User: The target is a gene transfer agent protein from Rhodobacterales, and the binder is a nanobody.

Target sequence: MQKEFRALLKGSAAVSALASAIDWGLLPQSVALPAIALELIDNADGLTMQGPDGLWRGRVQVDCYAGTYGGAVALSEAVIDLLSGYRSGNWRLIMLVAQRSNTETRASDQPYRISVDFMTNWRKTNG

Starting design: QWQLVESGGGLVQAGGSLRLSCTASGFTLSDYSLAWYRQTAGNEREWVAFISSNGYAAYAKSVKGRFTISRDNAKNTVYLQMNSLKPEDTAVYYCATYDPTLYYPPGLHYWGQGTPVTVSS

The predicted pose of the binder on its target:
């Protein structure tokens, strides 16, 4: 699941043109911006938990970092355009469920961050 | 009890407009994000638009520029203004809110019953 989710972002021309890095976990403070950090929220083994409809569900936080607010917005919009409502192959539906910004709380030496959360609905192939 | 009720659907000619409403009861909708989905017979629900609690809006590519999502917190209601309607916009439209305090299943939310929209050619 995590490998495939990162691959969706890396496979997008729009996202890859903007982000210099797309990685799970914390990014180093020296990372080249813009960059994407991924976190599986409440991952109670999301790939191991089936809903009533037979789908494996998880929630992924996508943190879009940039040196400017407009840069973070542009990166987050490219991510939303790719992922919100996404269906293909094992991905039955990816749903945008939250958006927030650090603009009002950031220190002047921190990058701008826009966080978007997606609910994933993933079906394992039989066999 | 928490409820979402969609309204404003109907029959409309191509090129026409409709405004859908999603009204919440039992809770304050302004604290939550809300999305519109639509579903045609035999198909899975398709995302249409999203609005965050702070008013950030996002749209599916197929409706961007034609549909506008907005909220009226005084009426505990979210609207979907649908302009330049096309026959392919024919569907049952559902609103859904996401409760951030429910972590499993992630993104658990309340759905309305749906409002049908038919766009004639």
């Amino acid at each position: 699941m995590q490998k495939e989710f990162r691959a969706l972002l890396k496979g997008s021309a729009a996202v890859s043109a903007l982000a210099s890095a797309i990685d799970w976990g914390l990014l180093p403070q020296s990372v080249a911006l813009p960059a994407i950090a991924l976190e599986l929220i409440d991952n109670a083994d999301g790939l191991t938990m089936q809903g009533p409809d037979g789908l494996w569900r998880g929630r992924v936080q996508v943190d879009c970092y940039a040196g400017t607010y407009g840069g973070a917005v542009a990166l987050s919009e490219a991510v939303i355009d790719l992922l919100s409502g996404y269906r293909s192959g094992n991905w039955r539906l990816i749903m945008l469920v939250a958006q927030r910004s650090n603009t009002e709380t950031r220190a002047s030496d921190q990058p701008y961050r826009i966080s978007v959360d997606f609910m994933t609905n993933w079906r394992k192939t039989n066999g | 009890q928490w409820q979402l009720v969609e309204s404003g659907g109907g029959l409309v000619q191509a090129g026409g407009s409709l405004r859908l409403s999603c009204t919440a009861s039992g809770f304050t909708l302004s604290d939550y994000s809300l999305a519109w989905y639509r579903q045609t017979a035999g198909n899975e629900r398709e995302w249409v638009a999203f609005i965050s609690s702070n008013g950030y809006a996002a749209y599916a590519k197929s409706v961007k520029g034609r549909f506008t999502i907005s909220r009226d917190n005084a009426k505990n209601t979210v609207y979907l203004q649908m302009n330049s309607l096309k026959p392919e916009d024919t569907a049952v439209y559902y609103c859904a809110t996401y409760d951030p305090t429910l972590y499993y299943p992630p993104g658990l939310h309340y759905w309305g019953q749906g409002t049908p929209v038919t766009v004639s050619s």

How does this design sit on the target?

Advisor: All structures and outcomes here are computed predictions, and none is an experimental measurement. Residues are numbered sequentially along each chain, without an antibody numbering scheme.

The nanobody uses both its framework and its CDR loops. Its Tyr37, Phe50 and Tyr98 cover a hydrophobic stretch of target strand, from Met95 to Ala98. Nearby, binder Trp47 and Tyr56 share the target's helical Ile80, while binder Lys61 and Lys64 meet target Asp81. Framework residues Glu44 and Arg45 hold Arg87 in a target loop, and Tyr103 and Pro106 of CDR3 reach target Asp42 and Arg57, respectively.

User: What does Ala58Val do in the binder's CDR2?

Advisor: Ala58Val ranks far lower, so the starting design remains the incumbent. The alanine only grazes target Ile80 and Leu96, and with valine the nanobody cannot be placed reliably. Valine branches close to the backbone, so it may need more room than this spot offers.

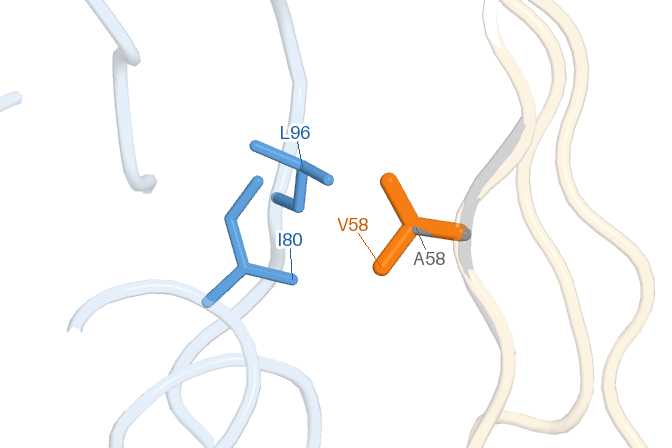
Ala58Val overlaid on the earlier pose, with the old side chain in gray, the new one in orange, and target Ile80 and Leu96 in blue. Here and below, any dashes link polar atoms that lie close in one sampled model; the discussion ignores those that don't recur across predictions.

User: What about His109Ile, in CDR3?

Advisor: His109Ile is predicted to be beneficial, and this variant becomes the incumbent. Histidine makes only glancing contact with target Met95 and Met119, whereas isoleucine settles against both. A nonpolar side chain probably suits these two methionines better than a polar imidazole ring does.

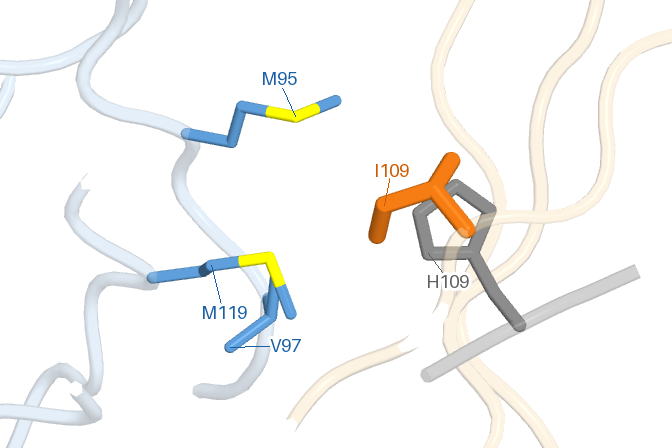
His109Ile with target Met95, Val97 and Met119.

User: How does Tyr98Glu fare in the same loop?

Advisor: Tyr98Glu is strongly disfavored by the calculation and is dropped. The tyrosine forms a hydrogen bond with target Arg59 and lies against that residue, Val97 and Met119. The glutamate variant has no dependable binding geometry. Although a carboxylate could in principle pair with arginine, losing the ring and bringing a charge near nonpolar residues probably costs more.

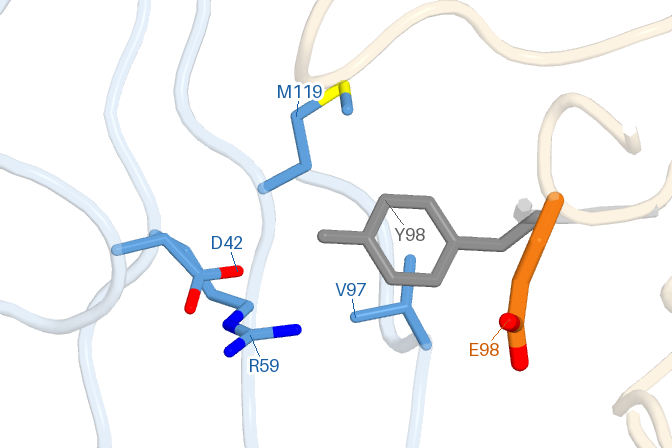
Tyr98Glu laid onto the earlier pose, with target Asp42, Arg59, Val97 and Met119.

User: And Phe50Leu, in CDR2?

Advisor: The Phe50Leu variant is expected to be a much weaker binder, so phenylalanine stays. Its ring spans target Leu96, Val97 and Ala98, while the leucine variant yields no trustworthy complex. Hydrophobicity alone seems insufficient here, and the broad, flat ring may be needed to cover the strand.

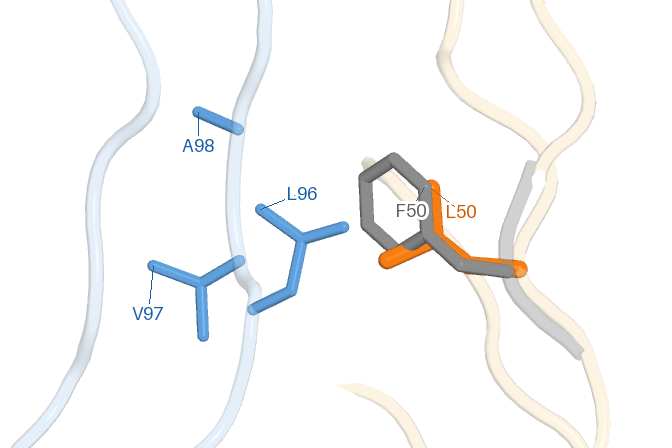
Phe50Leu on the earlier pose, beside target Leu96, Val97 and Ala98.

User: What happens with Ile109Arg?

Advisor: Ile109Arg is far inferior by the score, and the incumbent stands. Isoleucine rests against target Met95 and Met119, but with arginine the nanobody's placement becomes uncertain. A likely reason is that methionines offer nothing to compensate for partly burying a charge.

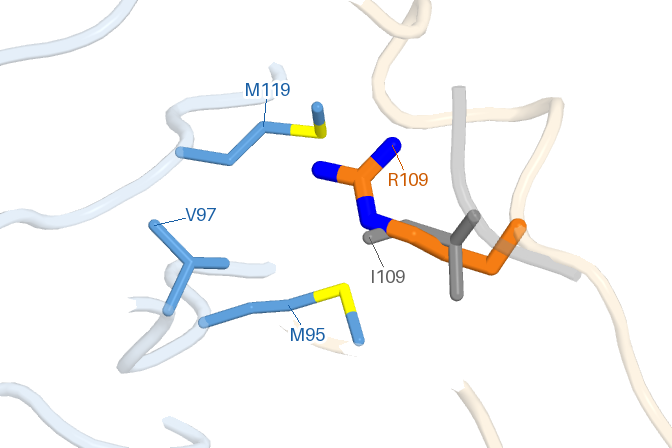
Ile109Arg superimposed on the earlier pose, with target Met95, Val97 and Met119.

User: And Ile109Met?

Advisor: Ile109Met is predicted to be neutral, so isoleucine is retained. The new methionine keeps the contact with target Met95, though not the one with Met119. Together with the histidine and arginine results, this suggests that nonpolar character matters more here than exact shape.

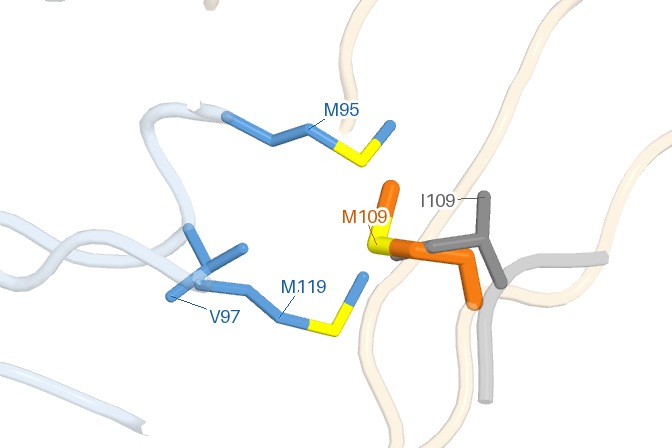
Ile109Met beside target Met95, Val97 and Met119.

User: What does Ser33Glu do in CDR1?

Advisor: Ser33Glu is predicted to be highly deleterious and is not kept. Serine makes a hydrogen bond to the backbone of target Val97, and no convincing arrangement emerges with glutamate. The new side chain is longer, charged and normally unable to donate a hydrogen bond, any of which could make it a poor fit so close to the strand.

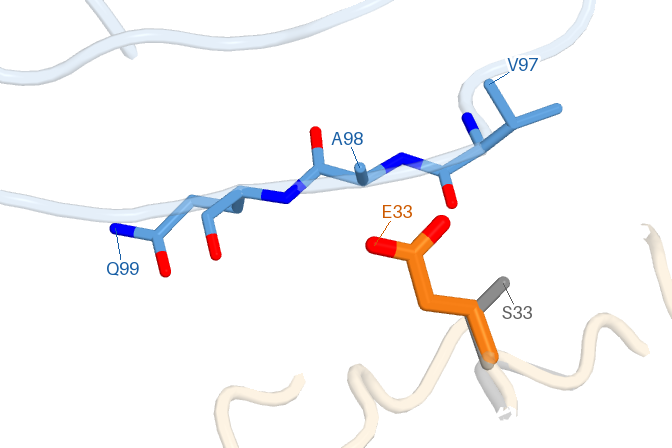
Ser33Glu laid onto the earlier pose, with target Val97, Ala98 and Gln99.

User: How does Tyr56Trp compare, in CDR2?

Advisor: Tyr56Trp ranks about level with the incumbent, which keeps its tyrosine. Either ring lies against target Ile80 and Gln99. The larger indole gains no new partner, and the site appears to accept both aromatic residues.

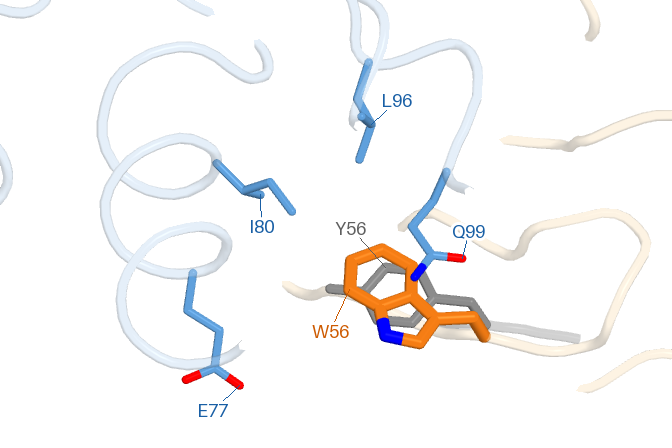
Tyr56Trp with target Glu77, Ile80, Leu96 and Gln99.

User: And Tyr104Trp, in CDR3?

Advisor: Tyr104Trp is superior by the score and joins Ile109 in the new incumbent. Tyrosine touches target Met49, and tryptophan keeps that contact while also reaching target Ala44. The wider ring covers more of the target, but that alone does not establish why the variant ranks higher.

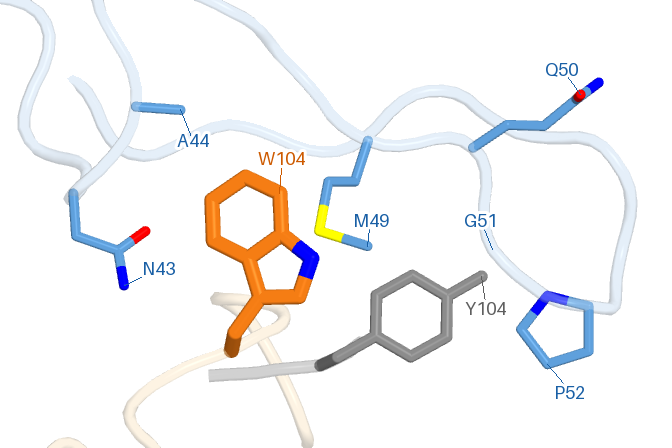
Tyr104Trp with target Asn43, Ala44, Met49, Gln50, Gly51 and Pro52.

User: What is the outcome for Tyr98Arg?

Advisor: Tyr98Arg ranks far lower, so tyrosine stays. In the incumbent its ring sits against target Arg59, Val97 and Met119, whereas the variant's pose is too uncertain to interpret. Arginine would bring a positive charge close to the target's own arginine and remove an aromatic surface from the nonpolar pair, and both may contribute.

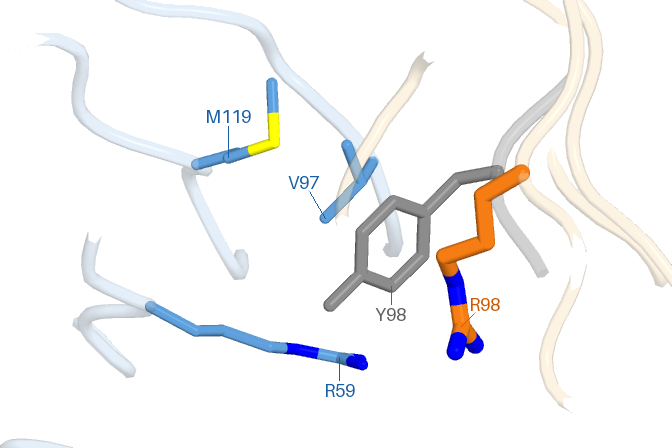
Tyr98Arg on the earlier pose, with target Arg59, Val97 and Met119.

User: What about Trp104Gly?

Advisor: Trp104Gly is roughly equivalent by the score, and the incumbent keeps tryptophan. The contacts with target Ala44 and Met49 disappear, and glycine makes no consistent contact of its own. The contacts do not explain this tie, which cautions against treating the indole as an essential anchor.

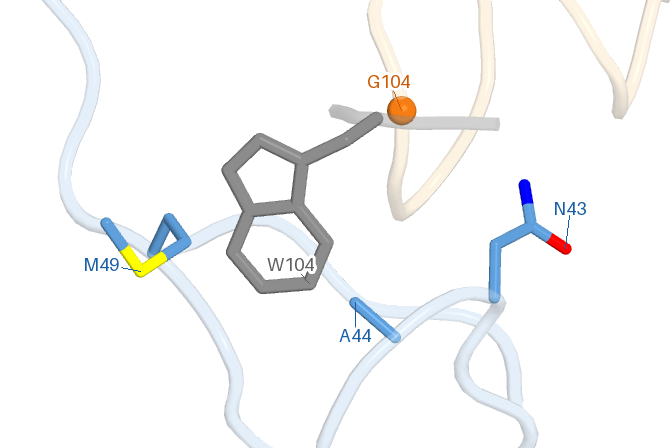
Trp104Gly with target Asn43, Ala44 and Met49.

User: And Trp104Ile?

Advisor: Trp104Ile is disfavored by the calculation and is set aside. Isoleucine still meets target Met49 but loses Ala44. That loss is not a sufficient explanation, since glycine gives up both without penalty. The position may instead influence the shape of the loop, where a branched residue and a flexible one would behave differently.

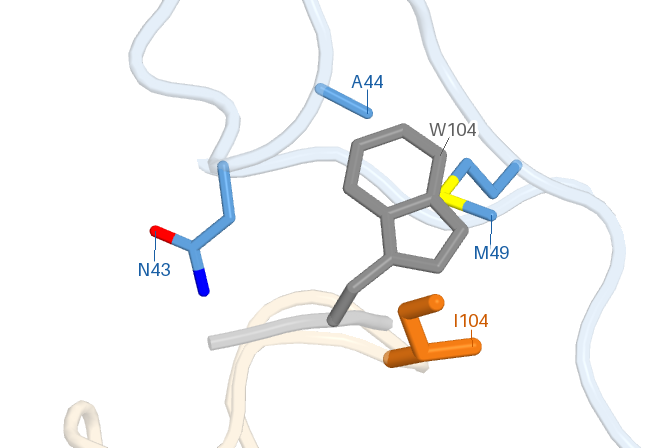
Trp104Ile beside target Asn43, Ala44 and Met49.

User: How does Tyr98Glu fare now that the binder carries Trp104?

Advisor: Tyr98Glu is again predicted to be strongly deleterious, leaving the incumbent unchanged. The mutation removes the ring that contacts target Arg59, Val97 and Met119, and no reliable complex results. With both a negative and a positive replacement ranking so low, loss of the tyrosine itself is a plausible shared cause.

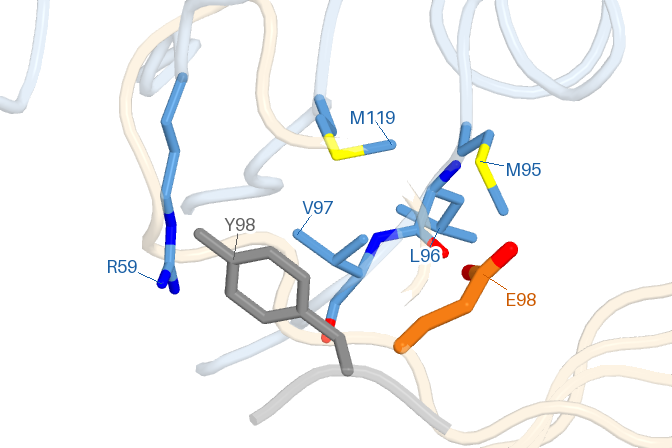
Tyr98Glu overlaid on the earlier pose, with target Arg59, Met95, Leu96, Val97 and Met119.

User: And Ile109Arg on this background?

Advisor: Ile109Arg is once more expected to give a far weaker binder, and it is rejected. Isoleucine's fit against target Met95 and Met119 gives way to an unresolved pose. The tryptophan elsewhere in CDR3 does not appear to make a charge tolerable on this patch.

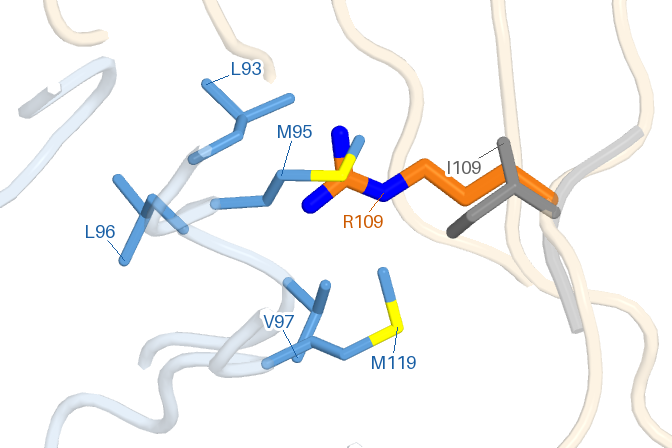
Ile109Arg on the earlier pose, with target Leu93, Met95, Leu96, Val97 and Met119.

User: What does Ser33Asn do?

Advisor: Ser33Asn is favored by the calculation, and the variant becomes the incumbent. Like serine, asparagine forms a hydrogen bond with the backbone of target Val97. Elsewhere, binder Tyr98 loses its contact with target Arg59, so the contacts offer no clear reason for the gain. The neutral amide may form the bond with better geometry while avoiding the length and charge of glutamate.

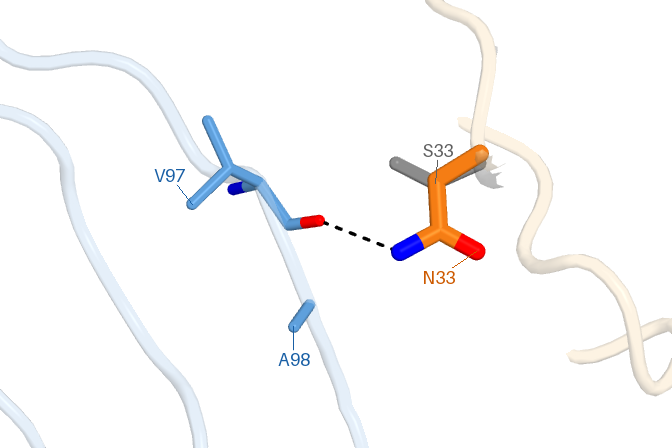
Ser33Asn with target Val97 and Ala98.

User: Which design ranks highest overall?

Advisor: It is the variant carrying Ser33Asn, Tyr104Trp and His109Ile: QWQLVESGGGLVQAGGSLRLSCTASGFTLSDYNLAWYRQTAGNEREWVAFISSNGYAAYAKSVKGRFTISRDNAKNTVYLQMNSLKPEDTAVYYCATYDPTLYWPPGLIYWGQGTPVTVSS

It ranks far higher than the starting design, and its interface is predicted with moderate confidence. In this complex, binder Trp104 lies against target Asp42, Asn43 and Met49. The framework's Tyr37 meets target Leu93 and Met95, and its Trp111 also touches Met95.

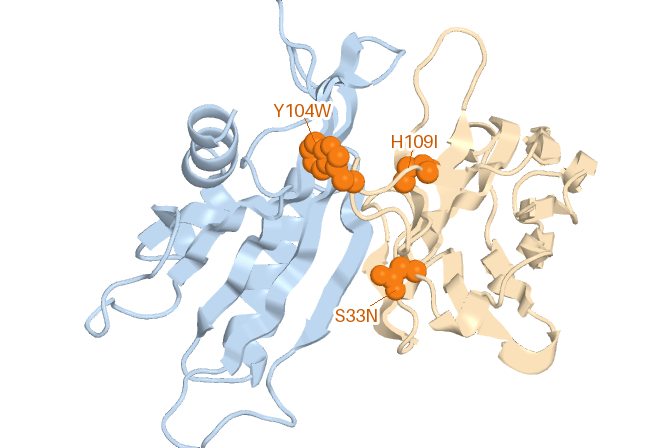
The whole final complex, with the target in pale blue, the binder in pale orange, and the side chains changed by Ser33Asn, Tyr104Trp and His109Ile as orange spheres.

User: What does this target want from a binder?

Advisor: The predictions favor nonpolar coverage of the target's strand from Met95 to Ala98, along with neighboring Met119. On the binder, that means phenylalanine at 50, tyrosine at 98, and isoleucine or methionine at 109. Position 33 is best served by a compact, neutral hydrogen-bonding partner for the backbone of target Val97, with asparagine ahead of serine.

Around that core, the modelled interface has binder Trp47 and either tyrosine or tryptophan at 56 against target Ile80. Salt bridges link binder Glu44 to target Arg87 and Arg92, and binder Lys64 to target Asp81, although no variant tests them. Binder position 104 follows no simple size rule, since tryptophan outranks tyrosine and isoleucine but ties with glycine.

The predictions argue most strongly against glutamate at binder position 33, glutamate or arginine at 98, arginine at 109, leucine in place of the ring at 50, and valine in place of the small alanine at 58.